# Designing a nanobody against a helix-turn-helix transcriptional regulator

The target is a helix-turn-helix transcriptional regulator from Oceanospirillales, possibly just one domain of it.

Target sequence: MQFSVFIQKHGDDEVAAMLGVKKRTVSSWRRMERAPTPEQAYNIIEKTQQVVDWQGIYQPYVTYRKRQKSKKQSMLTQHNTQQTTNKH

Starting nanobody, numbered sequentially like the target: QVQLVEYGGGSVQAGGYLRLSCVASGSTDSIKIMGWYRQAPGKERELVASIMSFDKKFYADSVKGRFTISRDNAKNTVYLQMNSLKPEDTAVYYCAALAFGDGVDVYWGQGTQVTVSS

Computed backbone of the complex, before any changes:
């Protein structure tokens, strides 16, 4: 299961209590603002009884960041093309 | 960038054994976790075993006592010794690496088929 989905199902407060971390830390993981450290990931895997594993923690985060980079590059390409068209 | 190559897959009869290896190359200094996932036809990919720097290990319940993960740090290689193989272990086995460099990256090998016959 993806970690963000697990957090959404249980809520930030319940997950924070389960993992022994602050609610703000859990919300930052759910929003993919930060990734857990390797040590935090092992705690997550243990406390969720492997319902969430390190692929479920990190792969969605990596995919999200790559998507944001591609979106930024697409927007720069569209802006340059639109700018060139507007000059004509 | 990190490249992962799996070796050692194949076909064996139930009760047999196989040893998988995964060799990492490229920018390997940032790798913190390496491990093995598997995917059987029509099933989701599942974690089999992983190893972190400092030899912290994890095993799925279905393989505990039968599979052993180990690491050769000098060769950037992880091994999966698979003993007492069952038909239920039949899957494509993927090496995976989690790297912490400028950001977090997950790398995957191409996969190696393991087939266990009754």
């Amino acid at each position: 299961m993806q970690f963000s989905v697990f957090i959404q199902k249980h809520g930030d407060d319940e997950v924070a209590a389960m993992l022994g971390v602050k609610k703000r830390t859990v919300s930052s993981w759910r929003r993919m603002e930060r990734a857990p450290t390797p040590e935090q990931a092992y705690n997550i895997i243990e406390k969720t009884q492997q319902v969430v594993d390190w692929q479920g923690i990190y792969q969605p985060y990596v995919t999200y960041r790559k998507r944001q980079k591609s979106k930024k590059q697409s927007m720069l390409t569209q802006h340059n093309t639109q700018q060139t068209t507007n000059k004509h | 960038q990190v490249q992962l190559v799996e070796y050692g897959g194949g076909s064996v009869q139930a009760g047999g054994y196989l040893r998988l290896s995964c060799v990492a190359s490229g920018s390997t200094d940032s790798i913190k976790i390496m491990g093995w996932y598997r995917q059987a036809p029509g099933k989701e990919r599942e974690l089999v075993a992983s190893i972190m720097s400092f030899d912290k290990k994890f095993y799925a319940d279905s393989v505990k006592g039968r599979f052993t993960i180990s690491r050769d740090n000098a060769k950037n290689t992880v091994y999966l010794q698979m003993n007492s193989l069952k038909p239920e272990d039949t899957a494509v086995y993927y090496c995976a690496a989690l790297a912490f460099g400028d950001g977090v990256d997950v790398y995957w090998g191409q996969g190696t088929q393991v087939t266990v016959s009754s």

All structures and binding outcomes here are computer predictions, not measurements.

## Round 1: Ile33Tyr, Ala97Leu, Leu98Phe

In the starting design, the first parent, Ile33 of CDR1 packs against the target's Tyr42 and Trp54. In CDR3, Ala97 grazes Trp54, and Leu98 rests on target Trp54 and Tyr58. What happens when all three grow?

Result: Predicted binding is reduced, and the parent stays. No reliable pose emerges. Three larger side chains may crowd Trp54, though none can be blamed individually.

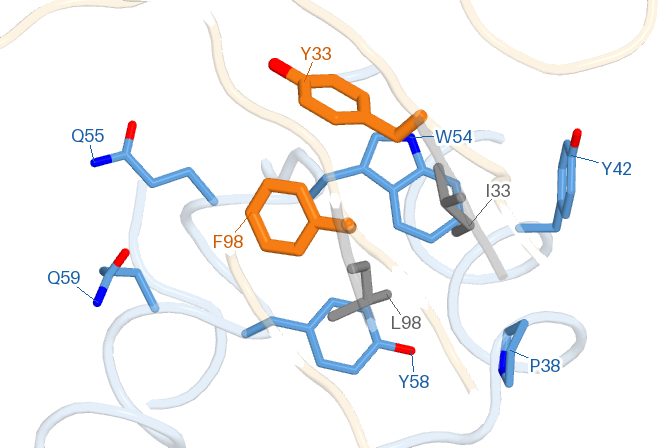
Leu98Phe and Ile33Tyr near target Tyr42, Trp54 and Tyr58, with old side chains gray, new ones orange and target residues blue. The close-ups each come from a single predicted structure, whose polar contacts are dashed; only those that persist from model to model count as bonds in the text.

## Round 2: Ser50Leu, Tyr59Phe

In the binder's CDR2, Ser50 hydrogen-bonds to target Tyr42, while Tyr59 brushes target Gln50. How does the design fare without these two hydroxyls?

Result: It underperforms in silico and is dropped. Its placement on the target is uncertain. Leucine cannot make serine's side-chain hydrogen bond and needs more room, which may explain the loss.

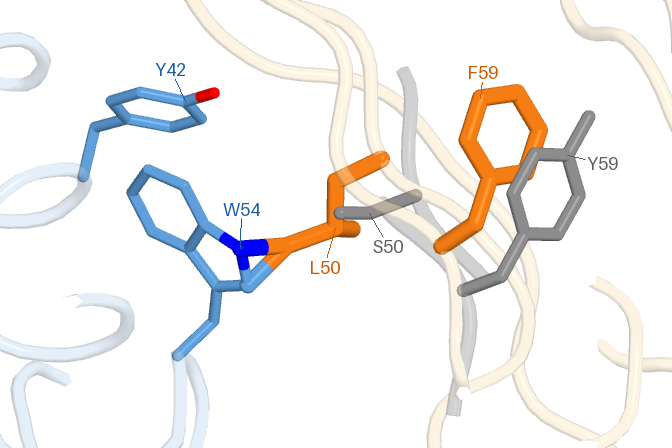
Ser50Leu and Tyr59Phe with target Tyr42 and Trp54.

## Round 3: Ile33Pro, Ser50Tyr, Val104Ala

Binder Ile33 and Ser50 both meet target Tyr42, and Val104 in CDR3 lies against target Tyr58 and Tyr61. What do proline, tyrosine and alanine do in their places?

Result: Predicted binding is sharply reduced, so the parent is kept. The model finds no convincing complex. Proline could distort CDR1, tyrosine may be too large at position 50, and alanine offers the target's rings less surface.

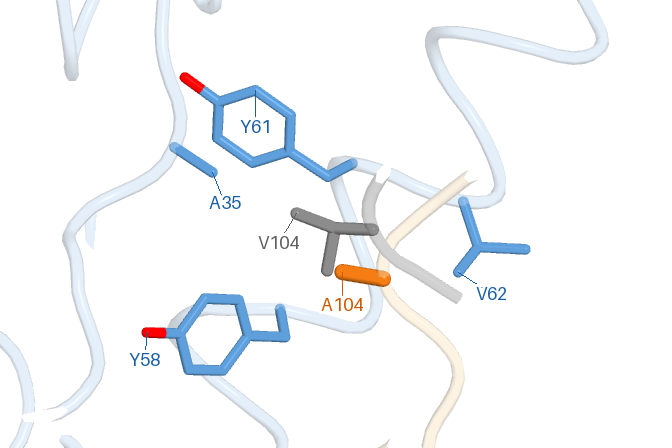
Val104Ala beside target Tyr58, Tyr61 and Val62.

## Round 4: Ser50Leu, Phe58Gln, Asp105Tyr

Besides Ser50 with its bond to target Tyr42, this round changes binder Phe58, which covers target Tyr42, Ile45 and Gln50, and CDR3's Asp105, which skims target Val62. What is their combined effect?

Result: The variant underperforms badly in silico and is discarded, with no dependable pose. Polar glutamine may suit the largely hydrophobic patch poorly. Every variant replacing Ser50 has also lost ground, though always alongside other edits.

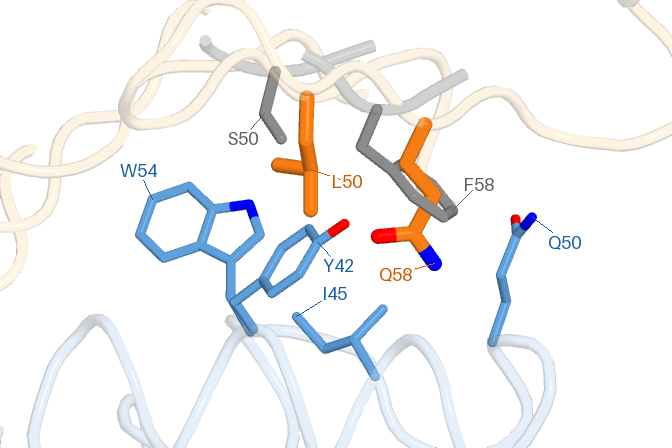
Phe58Gln and Ser50Leu among target Tyr42, Ile45, Gln50 and Trp54.

## Round 5: Leu98Asn, Asp105Glu

Binder Leu98 sits on target Trp54 and Tyr58, and Asp105 only just reaches target Val62. What follows from making the first polar and lengthening the second?

Result: Predicted binding is greatly improved, and this becomes the parent. Glu105 forms a salt bridge with target Arg65, which also hydrogen-bonds to the binder's Val104 backbone. Binder Ser50 gains a hydrogen bond to target Trp54. However, Asn98 hardly touches the two rings, and framework Tyr37 loses its hold on target Asp53 and Trp54. Glutamate's longer reach is the likelier source of the gain, although it is not tested alone.

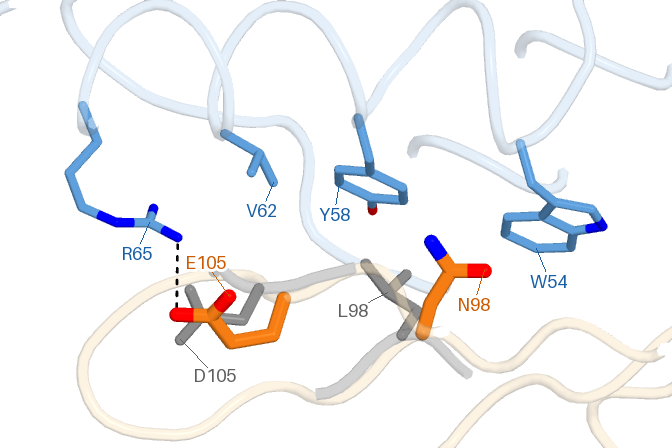
Leu98Asn and Asp105Glu with target Trp54, Tyr58, Val62 and Arg65.

## Round 6: Met52Phe, Phe58Ile, Val106Ile

In CDR2, Met52 contacts target Pro38 and Tyr42, and Phe58 now spans target Tyr42, Ile45, Glu46, Gln50 and Trp54. Val106 in CDR3 touches target Tyr58. Does reshaping these hydrophobic residues matter?

Result: The variant outperforms the parent in silico, and all three edits carry forward. Phe52 keeps methionine's partners, Ile58 retains Tyr42, Ile45 and Gln50, and Ile106 reaches target Gln55, Tyr58, Gln59 and Val62. Binder Tyr37 regains Asp53 and Trp54. Broader packing at position 106 plausibly helps, but the credit cannot be divided.

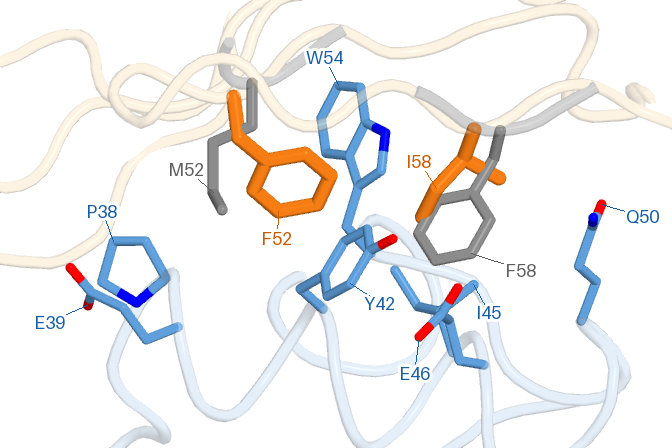
Phe58Ile and Met52Phe near target Pro38, Tyr42, Ile45 and Gln50.

## Round 7: Phe52Leu

The binder's Phe52 lies against target Pro38 and Tyr42. Is its ring needed?

Result: Predicted binding is essentially unchanged, and Phe52 stays. Leucine keeps Pro38 and trades Tyr42 for target Glu39. Binder Leu47, Ser50 and Ile58 pick up packing on target Trp54, while Tyr37 lets go of it and of Asp53. These shifts may offset each other, and the ring appears dispensable.

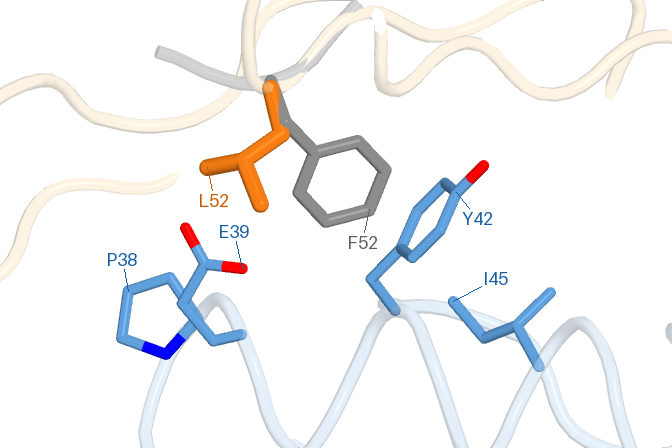
Phe52Leu with target Pro38, Glu39 and Tyr42.

## Round 8: Lys32Arg, Phe52Arg, Glu105Leu

Lys32 of CDR1 and Phe52 both touch target Pro38, and binder Glu105 pairs with target Arg65. How do two arginines and a leucine compare?

Result: They underperform by a wide margin in silico and are not kept. No pose can be trusted. Leucine cannot form the salt bridge, and Arg52 puts a charge where hydrophobic residues have served, so either could contribute.

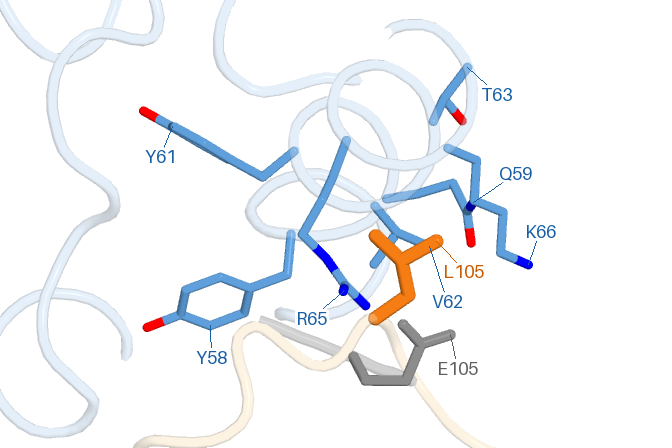
Glu105Leu, overlaid on the parent's pose, near target Val62 and Arg65.

## Round 9: Gly35Ala

Gly35, at the end of the binder's CDR1, has only marginal contact with target Trp54. What does adding a methyl group do?

Result: Predicted binding is reduced, so glycine remains. Ala35 does pack against Trp54, but binder Tyr37 loses its packing on target Gln55. The methyl may take up space the tryptophan needs, nudging the neighboring contacts apart.

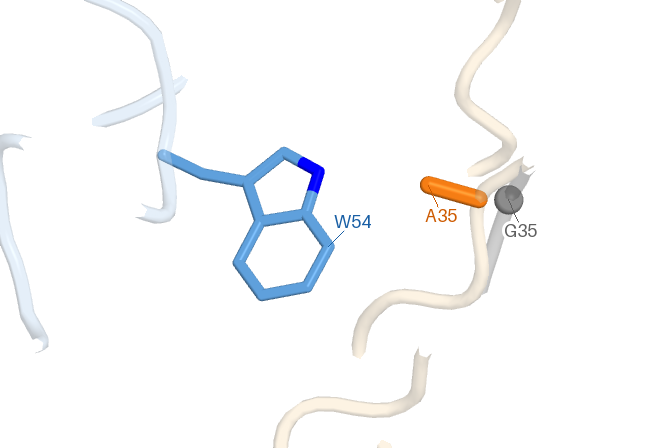
Gly35Ala beside target Trp54.

## Round 10: Ile58Leu, Phe100Ile, Gly103Asp

Binder Ile58 meets target Tyr42, Ile45 and Gln50. In CDR3, Phe100 contacts target Pro38 and Tyr58, and Gly103 grazes target Arg65. What comes of two hydrophobic swaps and an added acid?

Result: The variant about matches the parent in silico and is not adopted. Asp103 makes a salt bridge to Arg65, Ile100 keeps both partners, and binder Leu47 gains target Trp54. Meanwhile Leu58 loses Gln50, and binder Ile106 loses target Val62. The gains and losses may cancel.

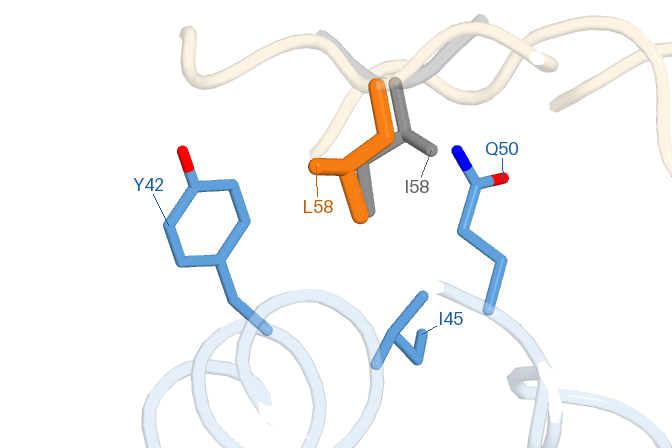
Ile58Leu against target Tyr42, Ile45 and Gln50.

## Round 11: Phe54Leu, Glu105Val

Phe54 in CDR2 covers target Pro38, Glu39 and Tyr42, while binder Glu105 holds target Arg65. Can aliphatic side chains stand in for them?

Result: Predicted binding is much reduced, and the parent stands. Leu54 makes no lasting contact, Val105 merely brushes target Val62 and Arg65, and binder Phe52 leaves Pro38. New contacts from binder Ile33 to Pro38 and from the Asp102 backbone to Arg65 apparently cannot make up for the missing ring and charge.

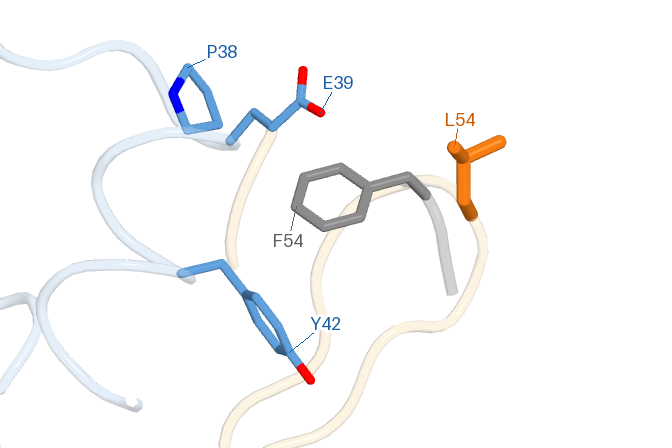
Phe54Leu with target Pro38, Glu39 and Tyr42.

## Round 12: Gly103Thr, Ile106Leu

Binder Gly103 scarcely meets target Arg65, whereas Ile106 lies along target Gln55, Tyr58, Gln59 and Val62. What changes with threonine and leucine?

Result: Predicted binding holds roughly steady, and neither edit is kept. Thr103 packs against Arg65, and Leu106 gives up Tyr58 and Val62 but gains target Trp54. Binder Ile33 and Ser50 add packing on target Pro38 and Trp54, respectively. The interface seems to rearrange without net benefit.

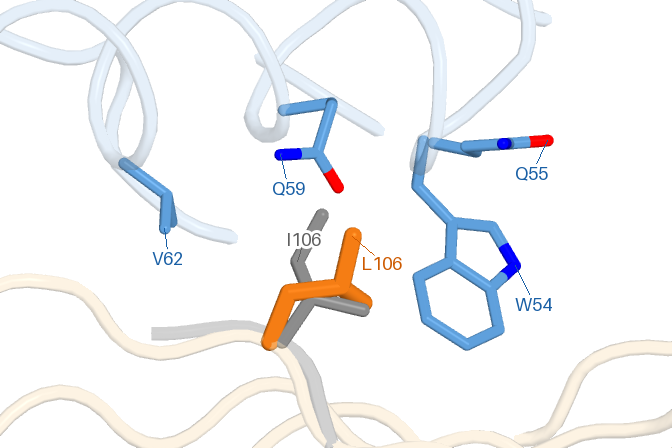
Ile106Leu near target Trp54, Gln55, Gln59 and Val62, with the parent overlaid on the new pose.

## Round 13: Asn98Leu

In the current parent, the binder's Asn98 packs against target Trp54 and Tyr58. What happens when the original leucine returns?

Result: Predicted binding is improved, giving a new parent. Leu98 touches the same two residues, so the likely advantage is chemical: a hydrocarbon suits aromatic faces and avoids burying a polar amide. This suggests that round 5's gain came from Glu105, in spite of Asn98.

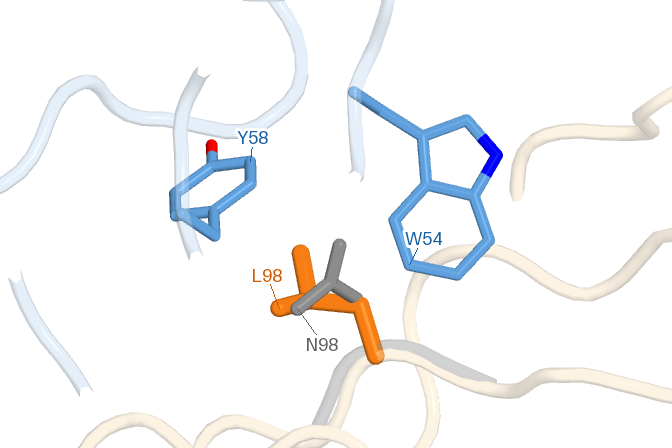
Asn98Leu against target Trp54 and Tyr58.

## Round 14: Phe54Tyr, Val104Asn, Ile106Asn

Binder Phe54 rests on target Pro38, Glu39 and Tyr42, and Val104 on target Tyr58 and Tyr61. Binder Ile106 now reaches target Trp54 as well as Gln55, Tyr58, Gln59 and Val62. How does extra polarity at all three sites play out?

Result: The variant underperforms severely in silico and is set aside. Its pose is unresolved. The asparagines probably weaken the hydrophobic packing around Tyr58, and the effect of Tyr54 cannot be separated from theirs.

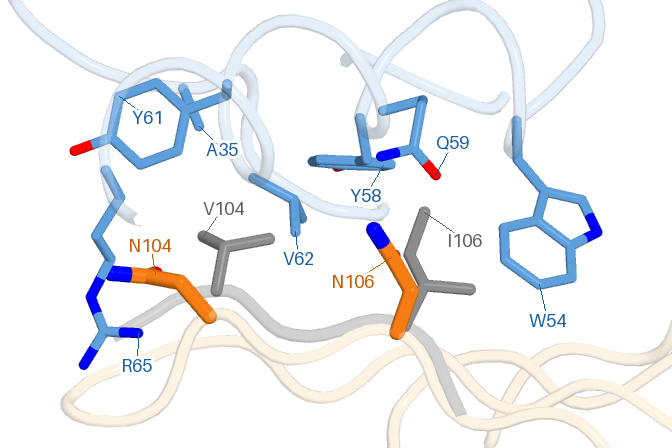
Ile106Asn and Val104Asn, overlaid on the parent's pose, near target Trp54, Tyr58, Tyr61 and Val62.

## Round 15: Val104Ile

The binder's Val104 leans on target Tyr58 and Tyr61. Does one more carbon make a difference?

Result: Predicted binding is about the same, so valine stays. Isoleucine meets the same two tyrosines, suggesting that either branched side chain covers them adequately.

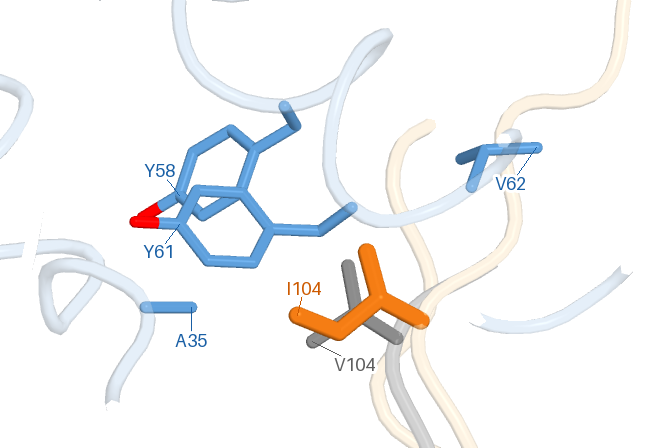
Val104Ile beside target Tyr58 and Tyr61.

## Round 16: Phe54Val, Tyr59Ala

Binder Phe54 contacts target Pro38, Glu39 and Tyr42, and binder Tyr59 hydrogen-bonds through its backbone to target Gln50. What if both rings go?

Result: The variant underperforms in silico, leaving the parent in place. Ala59 preserves the backbone bond, but Val54 has no stable partner. Binder Phe52 gains target Ala41 and Ile45, and Ile33 gains Pro38. The lost packing at position 54 is the likelier cause of the decline.

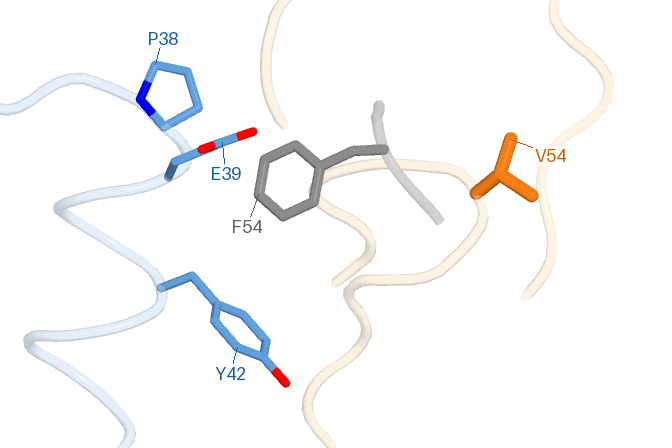
Phe54Val with target Pro38, Glu39 and Tyr42.

## Round 17: Phe54Leu, Leu98Asn, Val104Met

Binder Phe54 sits over target Pro38, Glu39 and Tyr42. Leu98 and Val104 share target Tyr58, with the first also touching target Trp54 and the second target Tyr61. How do leucine, asparagine and methionine serve here?

Result: Predicted binding is strongly reduced, and the edits are dropped. Leu54 again fails to settle on the target, Asn98 keeps both rings, and Met104 exchanges Tyr61 for target Val62. Binder Ile33 and Phe52 gain some packing. The cost of asparagine, seen in round 13, probably adds to that of losing Phe54.

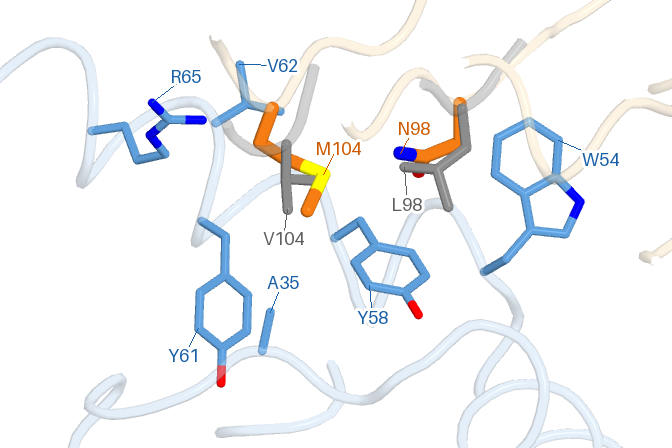
Val104Met and Leu98Asn among target Trp54, Tyr58, Tyr61 and Val62.

## Round 18: Lys32Leu, Leu98Lys

Binder Lys32 touches target Pro38, and Leu98 lies on target Trp54 and Tyr58. What happens when lysine and leucine trade places?

Result: The swap underperforms heavily in silico and is not kept. No credible pose is found. Burying a charge at position 98 is probably costly, though Lys32Leu may contribute.

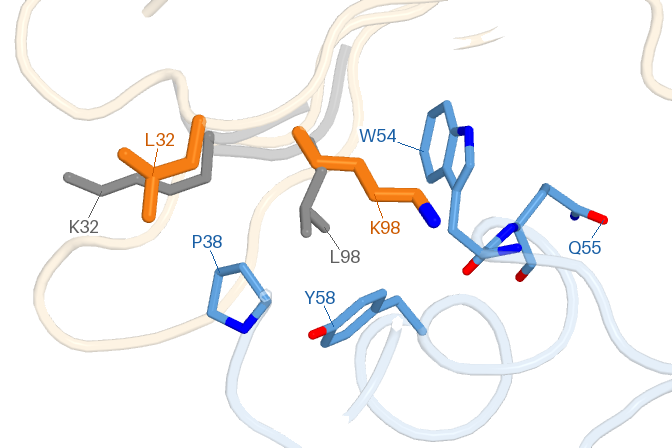
Leu98Lys and Lys32Leu, overlaid on the parent's pose, near target Pro38, Trp54 and Tyr58.

## The final design

The best design is that of round 13, which differs from the start by Met52Phe, Phe58Ile, Asp105Glu and Val106Ile. Its predicted binding is greatly improved, and its interface is modelled with confidence.

Final sequence: QVQLVEYGGGSVQAGGYLRLSCVASGSTDSIKIMGWYRQAPGKERELVASIFSFDKKIYADSVKGRFTISRDNAKNTVYLQMNSLKPEDTAVYYCAALAFGDGVEIYWGQGTQVTVSS

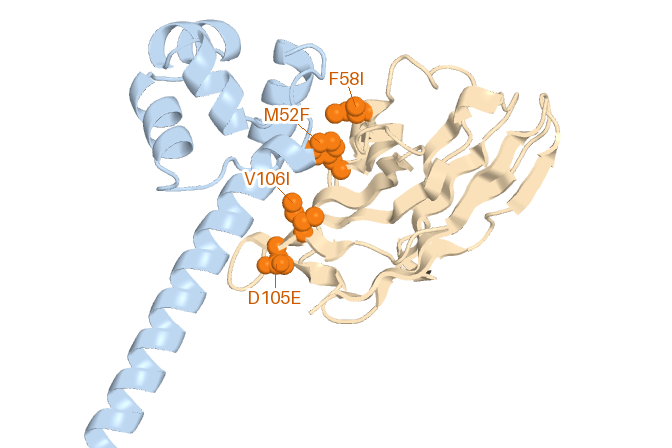
The whole final complex, with the target pale blue, the binder pale orange and side chains that differ from the start as orange spheres.

## What this target wants from a binder

The predictions favor hydrophobic cover for the target's Trp54 and Tyr58: leucine at binder position 98, valine or isoleucine at 104, and isoleucine or leucine at 106. Nearby, they favor keeping Gly35 and Ser50 small, and framework Tyr37 hydrogen-bonds to target Asp53 and Gln55.

Around target Pro38 and Tyr42, they favor binder Phe54, whose contacts neither leucine nor valine reproduces. Binder positions 52, 58 and 100 seem to accept several hydrophobic shapes.

Glutamate is favored at binder position 105, probably because it can reach target Arg65, although that salt bridge is not among the final model's contacts.

The predictions argue against crowding Trp54, removing Glu105, or putting polar or charged side chains against the target's aromatic patch. Apart from Gly35Ala and Asn98Leu, this evidence comes largely from combined edits and is less certain.